The target is a transposase IS200-like domain-containing protein from Rhodobacterales.

Target sequence: MTDLPAPSRFFAYFAVTLRLADASSDLLIRRIPVLRDCVALARLHTGIEIDTATVLPAEMHFLCRMMPGEEPGAALRLIRDSFTRHAADGRPAWDTESPVSRVHGPAIEARRRFILAAPVRAGLVRDAADWPYSSLHHRGANRRDLVVA

Starting minibinder sequence: MSEEDEASPEFREALRQLEEEFRRRLERGEAGPGTPLRISPEKLAQALGVTVEELEEMEREAR

Predicted starting complex, target first:
Amino acid sequence: MTDLPAPSRFFAYFAVTLRLADASSDLLIRRIPVLRDCVALARLHTGIEIDTATVLPAEMHFLCRMMPGEEPGAALRLIRDSFTRHAADGRPAWDTESPVSRVHGPAIEARRRFILAAPVRAGLVRDAADWPYSSLHHRGANRRDLVVA
Amino acid sequence: MSEEDEASPEFREALRQLEEEFRRRLERGEAGPGTPLRISPEKLAQALGVTVEELEEMEREAR
């Protein structure tokens, strides 16, 4: 009997919300190329992988994967700090709280759908497919995509 | 203007160098999905626009 778990195949999933302090801002959308580069830096440094993401004007929601025993905190700090420093001269502030929730296997697909529906819940569109700034539309091999397939 | 929406040339160049380093490790079989690159403190601080001392303080707080 040789049915042994492979350590590197047991990623931990976390649902995350990052919010700008100014809820009326549209800066995440206006500077989304910067945001993508900030996420790419965090991915390279920490190994965080983004499974599903939606970017709204002043907040973003995503589901991420981390190697076993890792937590996303350092990656989230890196994303926020790099965006603050590179997105605008005014050094945009973030909300002091960034909700993070562990997501277990049975809930992953429901969480993906919930994250993709964020623009509908926010009243920005009636159908999630009409919101351009989500992984519904931006999955691919582009080096700056938030989600790498 | 979409050019005005891009990160600074300095940030983009730092990122490009790091992506190339990761790509080289992938080609050598030394990395895969979820493998951290472990960016040097100097290069990471440069990309963030902070000093190495500030970066070290950030990392202590994350512990």
């Amino acid at each position: 009997m040789t049915d042994l778990p492979a350590p590197s195949r047991f990623f931990a999933y976390f649902a995350v919300t990052l919010r700008l302090a100014d809820a009326s801002s549209d800066l995440l959308i206006r500077r989304i190329p910067v945001l993508r580069d900030c996420v790419a830096l965090a991915r390279l440094h920490t190994g965080i992988e983004i499974d599903t993401a939606t970017v709204l004007p002043a907040e973003m929601h995503f589901l991420c994967r981390m190697m076993p025993g890792e937590e996303p905190g350092a990656a989230l700090r890196l994303i926020r700090d790099s965006f603050t420093r590179h997105a605008a001269d005014g050094r945009p502030a973030w909300d002091t709280e960034s909700p993070v929730s562990r997501v277990h296997g049975p809930a992953i697909e429901a969480r993906r759908r919930f994250i993709l529906a964020a623009p509908v819940r926010a009243g920005l569109v009636r159908d999630a497919a009409d919101w351009p700034y989500s992984s519904l539309h931006h999955r691919g091999a582009n080096r700056r995509d938030l989600v790498v397939a | 203007m979409s050019e005005e929406d891009e990160a600074s040339p300095e940030f983009r160049e730092a990122l490009r160098q790091l992506e190339e380093e990761f790509r080289r490790r992938l080609e050598r079989g030394e990395a895969g999905p979820g493998t951290p690159l472990r960016i040097s403190p100097e290069k990471l601080a440069q990309a963030l626009g902070v000093t190495v001392e500030e970066l070290e303080e950030m990392e202590r707080e994350a512990r």

All structures and binding effects described here are computed predictions, not measurements.

Binder L15, in the first helix, rests against target D37, A40 and L41, while binder E19 grazes target A40 and L44. Does L15Y with E19I raise, lower or preserve predicted binding?

It lowers it sharply, and the starting design remains the reference for comparison. No reliable bound structure emerges. Tyrosine may be too bulky for the leucine's place, but this variant cannot separate the two replacements.

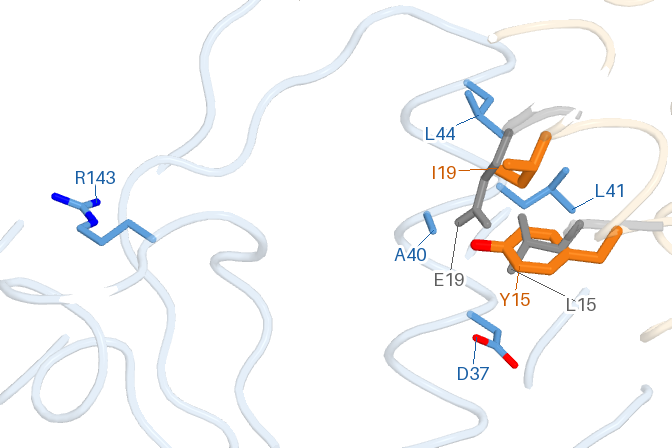
L15Y and E19I near target D37, A40, L41, L44 and R143, with old side chains gray, new ones orange and target residues blue. Dashes in these pictures mark polar contacts in a single prediction; the text goes by what most predictions agree on, which may be fewer bonds.

Binder loop residue R38 brushes target L44 and H45, and M58, in the binder's third helix, lies against target D81. With R38N and M58K swapped in, does the binder hold on any differently?

Yes, it is predicted to hold on better, and this variant becomes the reference. N38 makes a backbone-to-backbone hydrogen bond with target H45, and K58 forms a salt bridge with target D81. Lysine plausibly suits that acidic neighbor better than methionine, though either replacement could supply the gain.

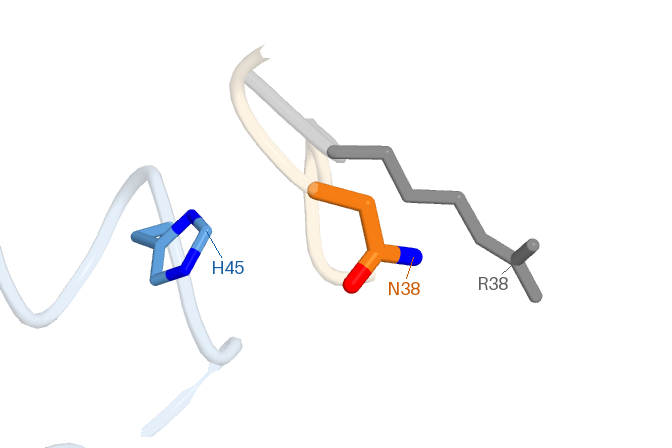
R38N beside target H45.

Binder loop residue A7 lightly touches target V34 and D37, and its neighbor S8 just reaches target H86. How does A7S with S8P look for binding?

Promising: predicted binding improves, and both replacements join the reference. S7 hydrogen-bonds to target D37, while P8 settles against target H86. The added hydroxyl, the ring contact and a stiffer loop may all contribute.

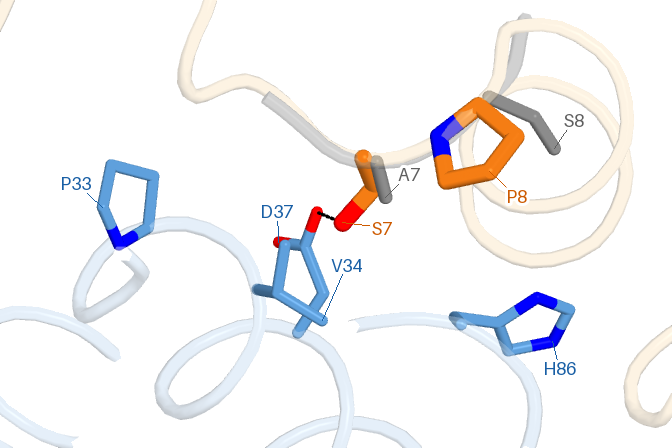
A7S and S8P near target P33, V34, D37 and H86.

F11, in the binder's first helix, nestles among target D37, C38, L41 and H86. Is F11A expected to raise, lower or preserve binding?

It lowers predicted binding greatly. Alanine only skims target H86. Binder L48 gains contacts with target L41 and H86, but binder E6 and A47 lose backbone hydrogen bonds. A methyl group probably cannot fill the space the aromatic ring leaves.

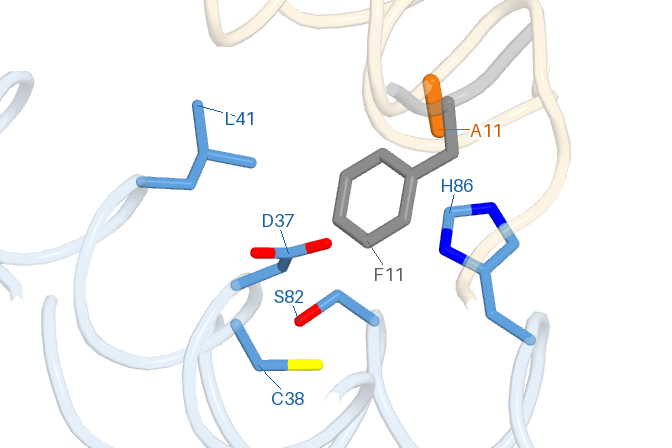
F11A among target D37, C38, L41, S82 and H86.

Binder loop residue I39 leans on target H45 and makes a backbone hydrogen bond to it. If we swap in I39F, does the binder's hold change?

Yes, its modelled hold weakens. Phenylalanine keeps both interactions and also reaches target L44, while binder E19 loses its contact with that leucine and a salt bridge to target R144. The larger ring may crowd its neighbors.

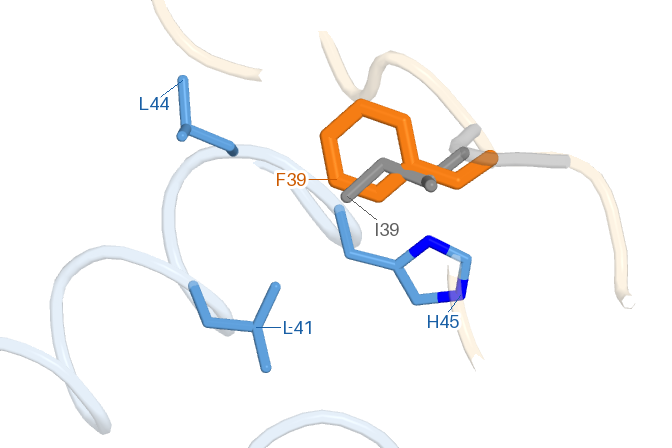
I39F near target L41, L44 and H45.

The reference therefore keeps I39 against target H45. How does I39L look for binding?

Unremarkable: predicted binding is about the same, and isoleucine stays. Leucine retains the packing and hydrogen bond, although binder L44 loses contact with target L41. The position seems to suit a medium-sized aliphatic side chain better than an aromatic one.

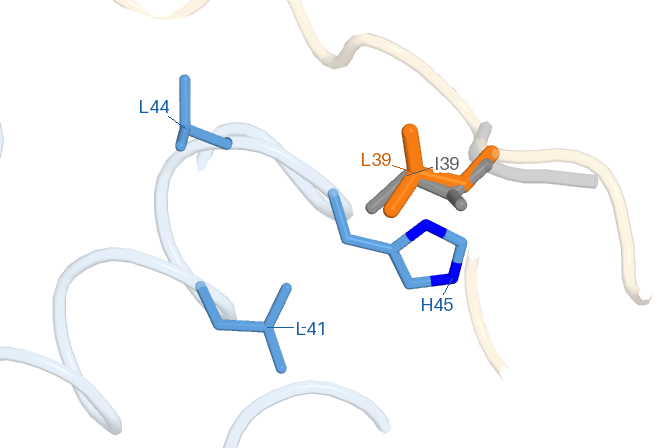
I39L near target L41, L44 and H45.

L48, in the binder's second helix, sits against target L78 and S82, with a backbone hydrogen bond to target R85. Does L48S raise, lower or preserve computed binding?

It lowers it. Serine trades those contacts for a backbone hydrogen bond to target H86, and binder E54 gains a salt bridge with target R85. These polar interactions apparently do not repay the loss of leucine's nonpolar packing.

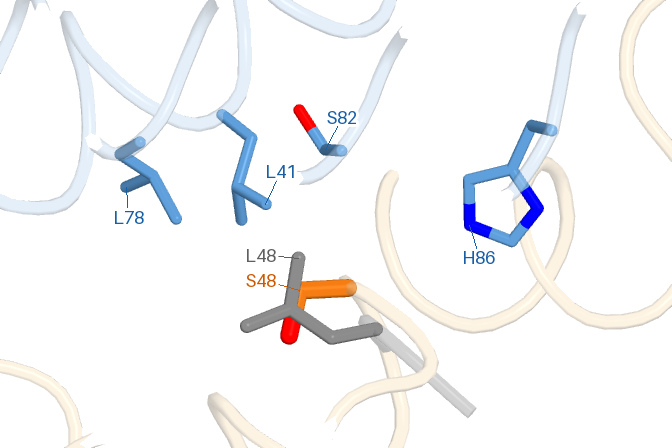
L48S near target L41, L78, S82 and H86.

In the adjoining loop, binder G49 makes a backbone hydrogen bond to target R85. Does the G49E variant grip the target any differently?

Yes, it is predicted to lose some grip. The glutamate lies against target H86, but the bond to R85 disappears. Glycine may allow a backbone turn that glutamate adopts less easily.

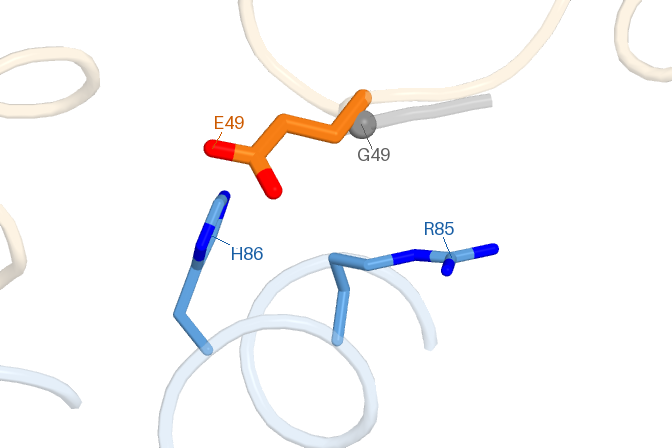
G49E beside target R85 and H86.

The binder's own L44, in its second helix, contacts target L41, H45 and L78. How does L44V look for binding?

Very poor; predicted binding deteriorates steeply. Valine reaches only target H45, and the salt bridge between binder K58 and target D81 breaks. Although still hydrophobic, valine is probably too short to span this patch, and it is less comfortable in a helix.

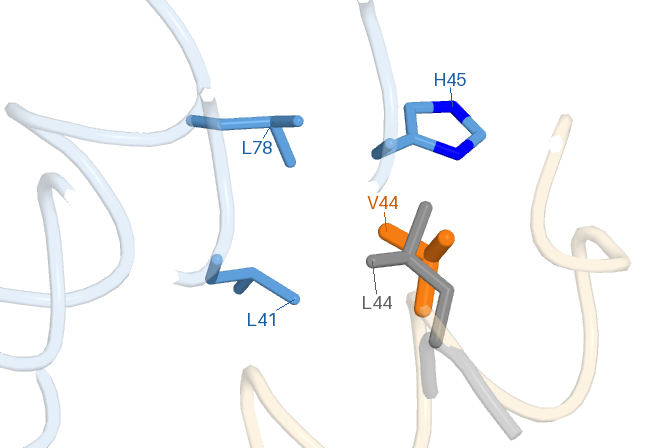
Binder L44V near target L41, H45 and L78.

In the reference, binder E19 contacts target L44 and forms a salt bridge with target R144. Binder loop residue L37 rests on the same leucine, their backbones hydrogen-bonded. Does E19W with L37H raise, lower or preserve predicted binding?

It lowers it. W19 still touches target L44 but loses R144, and H37 keeps only the backbone bond. Weaker packing at position 37 or tryptophan's bulk could be responsible.

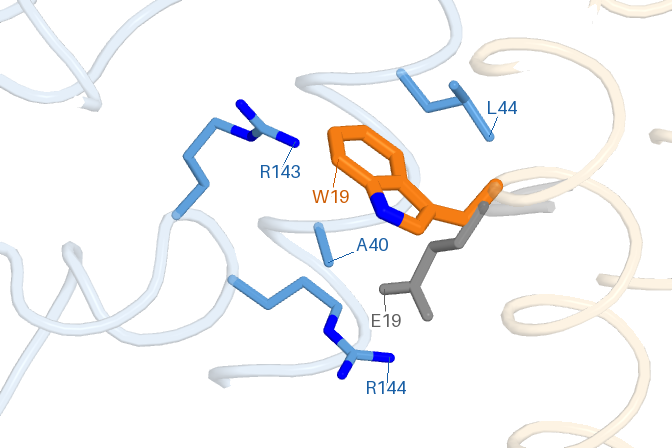
E19W near target A40, L44, R143 and R144.

Binder E19 thus remains against target L44 and R144. If we swap in E19I alone, does the binder hold on any differently?

Not really; the predicted hold is much as before, and E19 stays. Isoleucine only grazes target L44 and cannot form the salt bridge, so that bridge appears dispensable. This also points toward L15Y as the trouble in the first variant, though the reference has changed since.

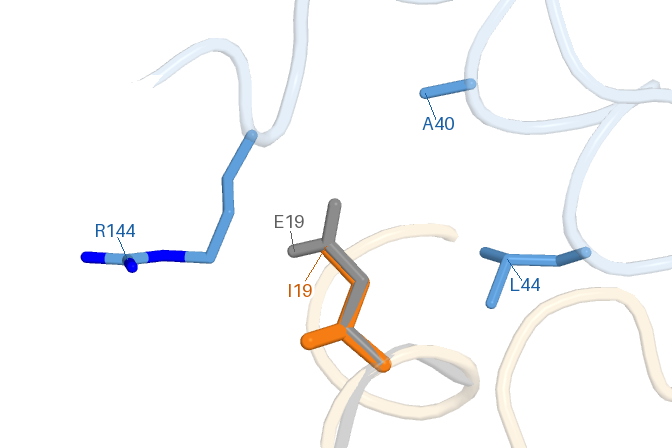
E19I near target A40, L44 and R144.

Binder loop residues D5 and E6 make backbone hydrogen bonds to target R31. D5 also touches target P33, and E6 lies near the like-charged target D37. How does D5S with E6Q look for binding?

Unremarkable, with computed binding essentially unchanged, so neither is kept. The hydrogen bonds and P33 contact persist, and the charge repulsion is gone. Perhaps that repulsion costs little in a loop that can move.

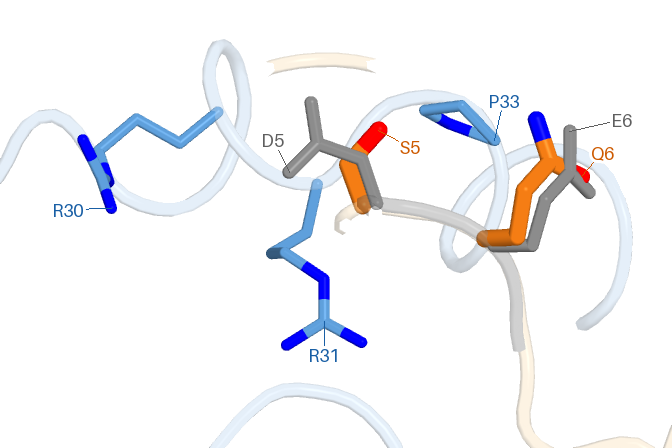
D5S and E6Q near target R30, R31 and P33.

A47, in the binder's second helix, touches target L41 and makes a backbone hydrogen bond to target H86. Does A47M raise, lower or preserve modelled binding?

It raises it, and A47M enters the reference. Methionine keeps both interactions, while binder L48 gains contact with target D81 and binder F11 loses target C38. The longer, flexible side chain may cover target L41 more fully, though its unchanged partners leave the reason uncertain.

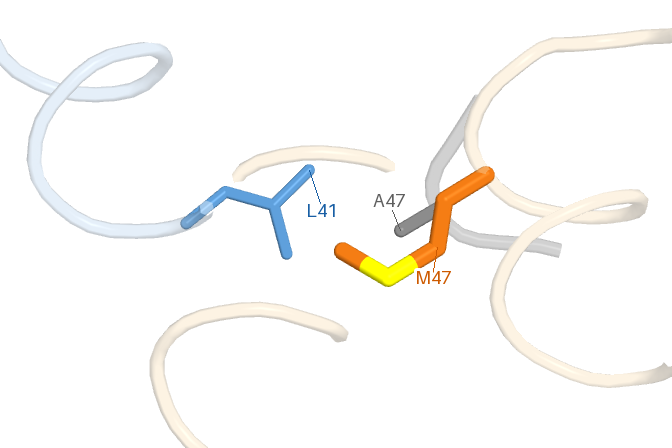
A47M beside target L41.

Binder loop residue G32 has no lasting contact with the target. Does swapping in G32W change the binder's hold?

Not really; it is predicted to hold about as well, and glycine stays. Tryptophan merely brushes target M67, probably burying too little surface to matter.

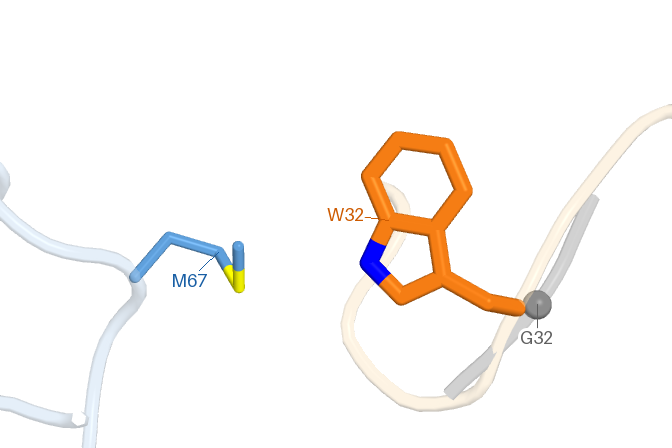
G32W near target M67.

Binder L15 lies against target D37, A40 and L41, and binder loop residue P33 just reaches target E49. How does L15I with P33S look for binding?

Neutral: predicted binding hardly moves, and the reference stands. I15 keeps target D37 and L41 but loses A40, S33 hydrogen-bonds to target E49, and binder F11 regains target C38. Isoleucine seems an acceptable stand-in for leucine, although a loss and a gain could be cancelling.

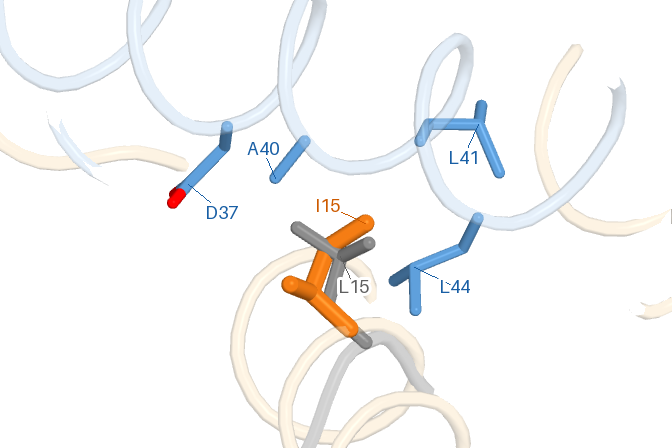
L15I near target D37, A40, L41 and L44.

Together, binder F11 and L15 cover target D37, A40, L41 and H86. Does F11Q with L15N raise, lower or preserve predicted binding?

It lowers it drastically, leaving no trustworthy bound structure from which to read contacts. Polar amides are costly to bury and probably make poor partners for target A40 and L41. The share due to each replacement is unknown.

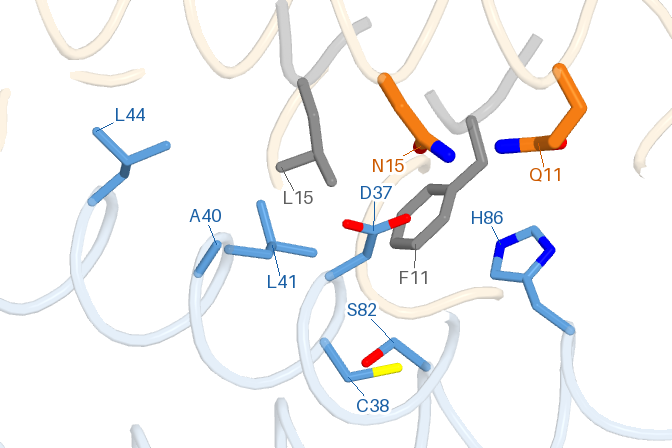
F11Q and L15N laid onto the reference's pose, near target D37, C38, A40, L41, L44, S82 and H86.

Binder S7 hydrogen-bonds to target D37, and binder N38 pairs its backbone with that of target H45. With S7Y and N38H swapped in, does the binder hold on any differently?

Yes, its predicted hold weakens, and neither replacement is kept. Both hydrogen bonds survive, Y7 adds packing against target V34 and D37, and binder F11 regains target C38. However, binder D5 leaves target P33 and binder E19 leaves target L44. These mixed changes do not clearly explain the decline.

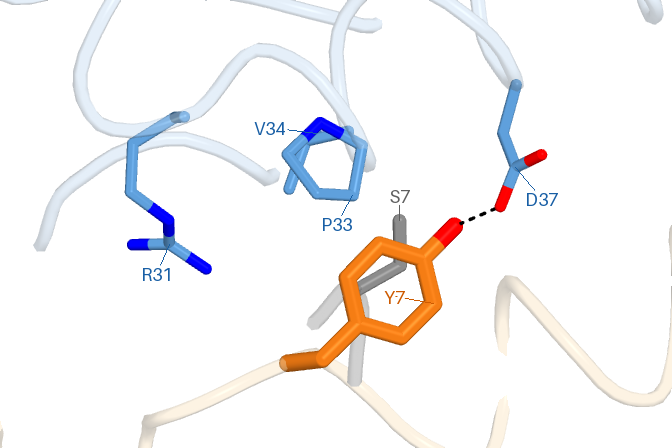
S7Y near target R31, P33, V34 and D37.

The best design carries A7S, S8P, R38N, A47M and M58K. It is predicted to bind far better than the starting design, with a confidently modelled interface.

Final sequence: MSEEDESPPEFREALRQLEEEFRRRLERGEAGPGTPLNISPEKLAQMLGVTVEELEEKEREAR

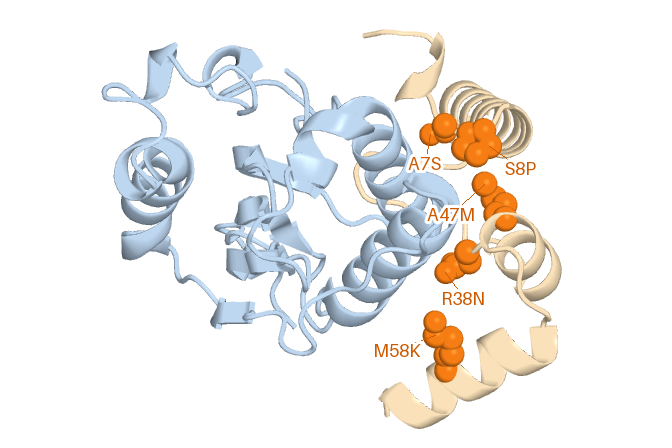
The whole final complex, with the target pale blue, the binder pale orange and side chains that differ from the start as orange spheres.

The predictions favor a binder that covers the target's helical surface around L41, H45, L78 and H86 with well-fitted nonpolar side chains. On the binder, that means phenylalanine at 11, leucine at 44 and 48, leucine or isoleucine at 15 and 39, and methionine rather than alanine at 47. Around this core, they favor backbone hydrogen bonds from binder residues 37 to 39 to target L44 and H45. They also favor asparagine at 38 together with lysine at 58, opposite target D81, and serine at 7 together with proline at 8, facing target D37 and H86. Each of those gains is known only for the pair.

The predictions argue against shrinking binder residues 11, 44 or 48, making the core polar, putting phenylalanine at 39 or probably tyrosine at 15, and exchanging G49 for glutamate. Extra contacts at the rim do not reliably improve predicted binding, so the fit of the core comes first.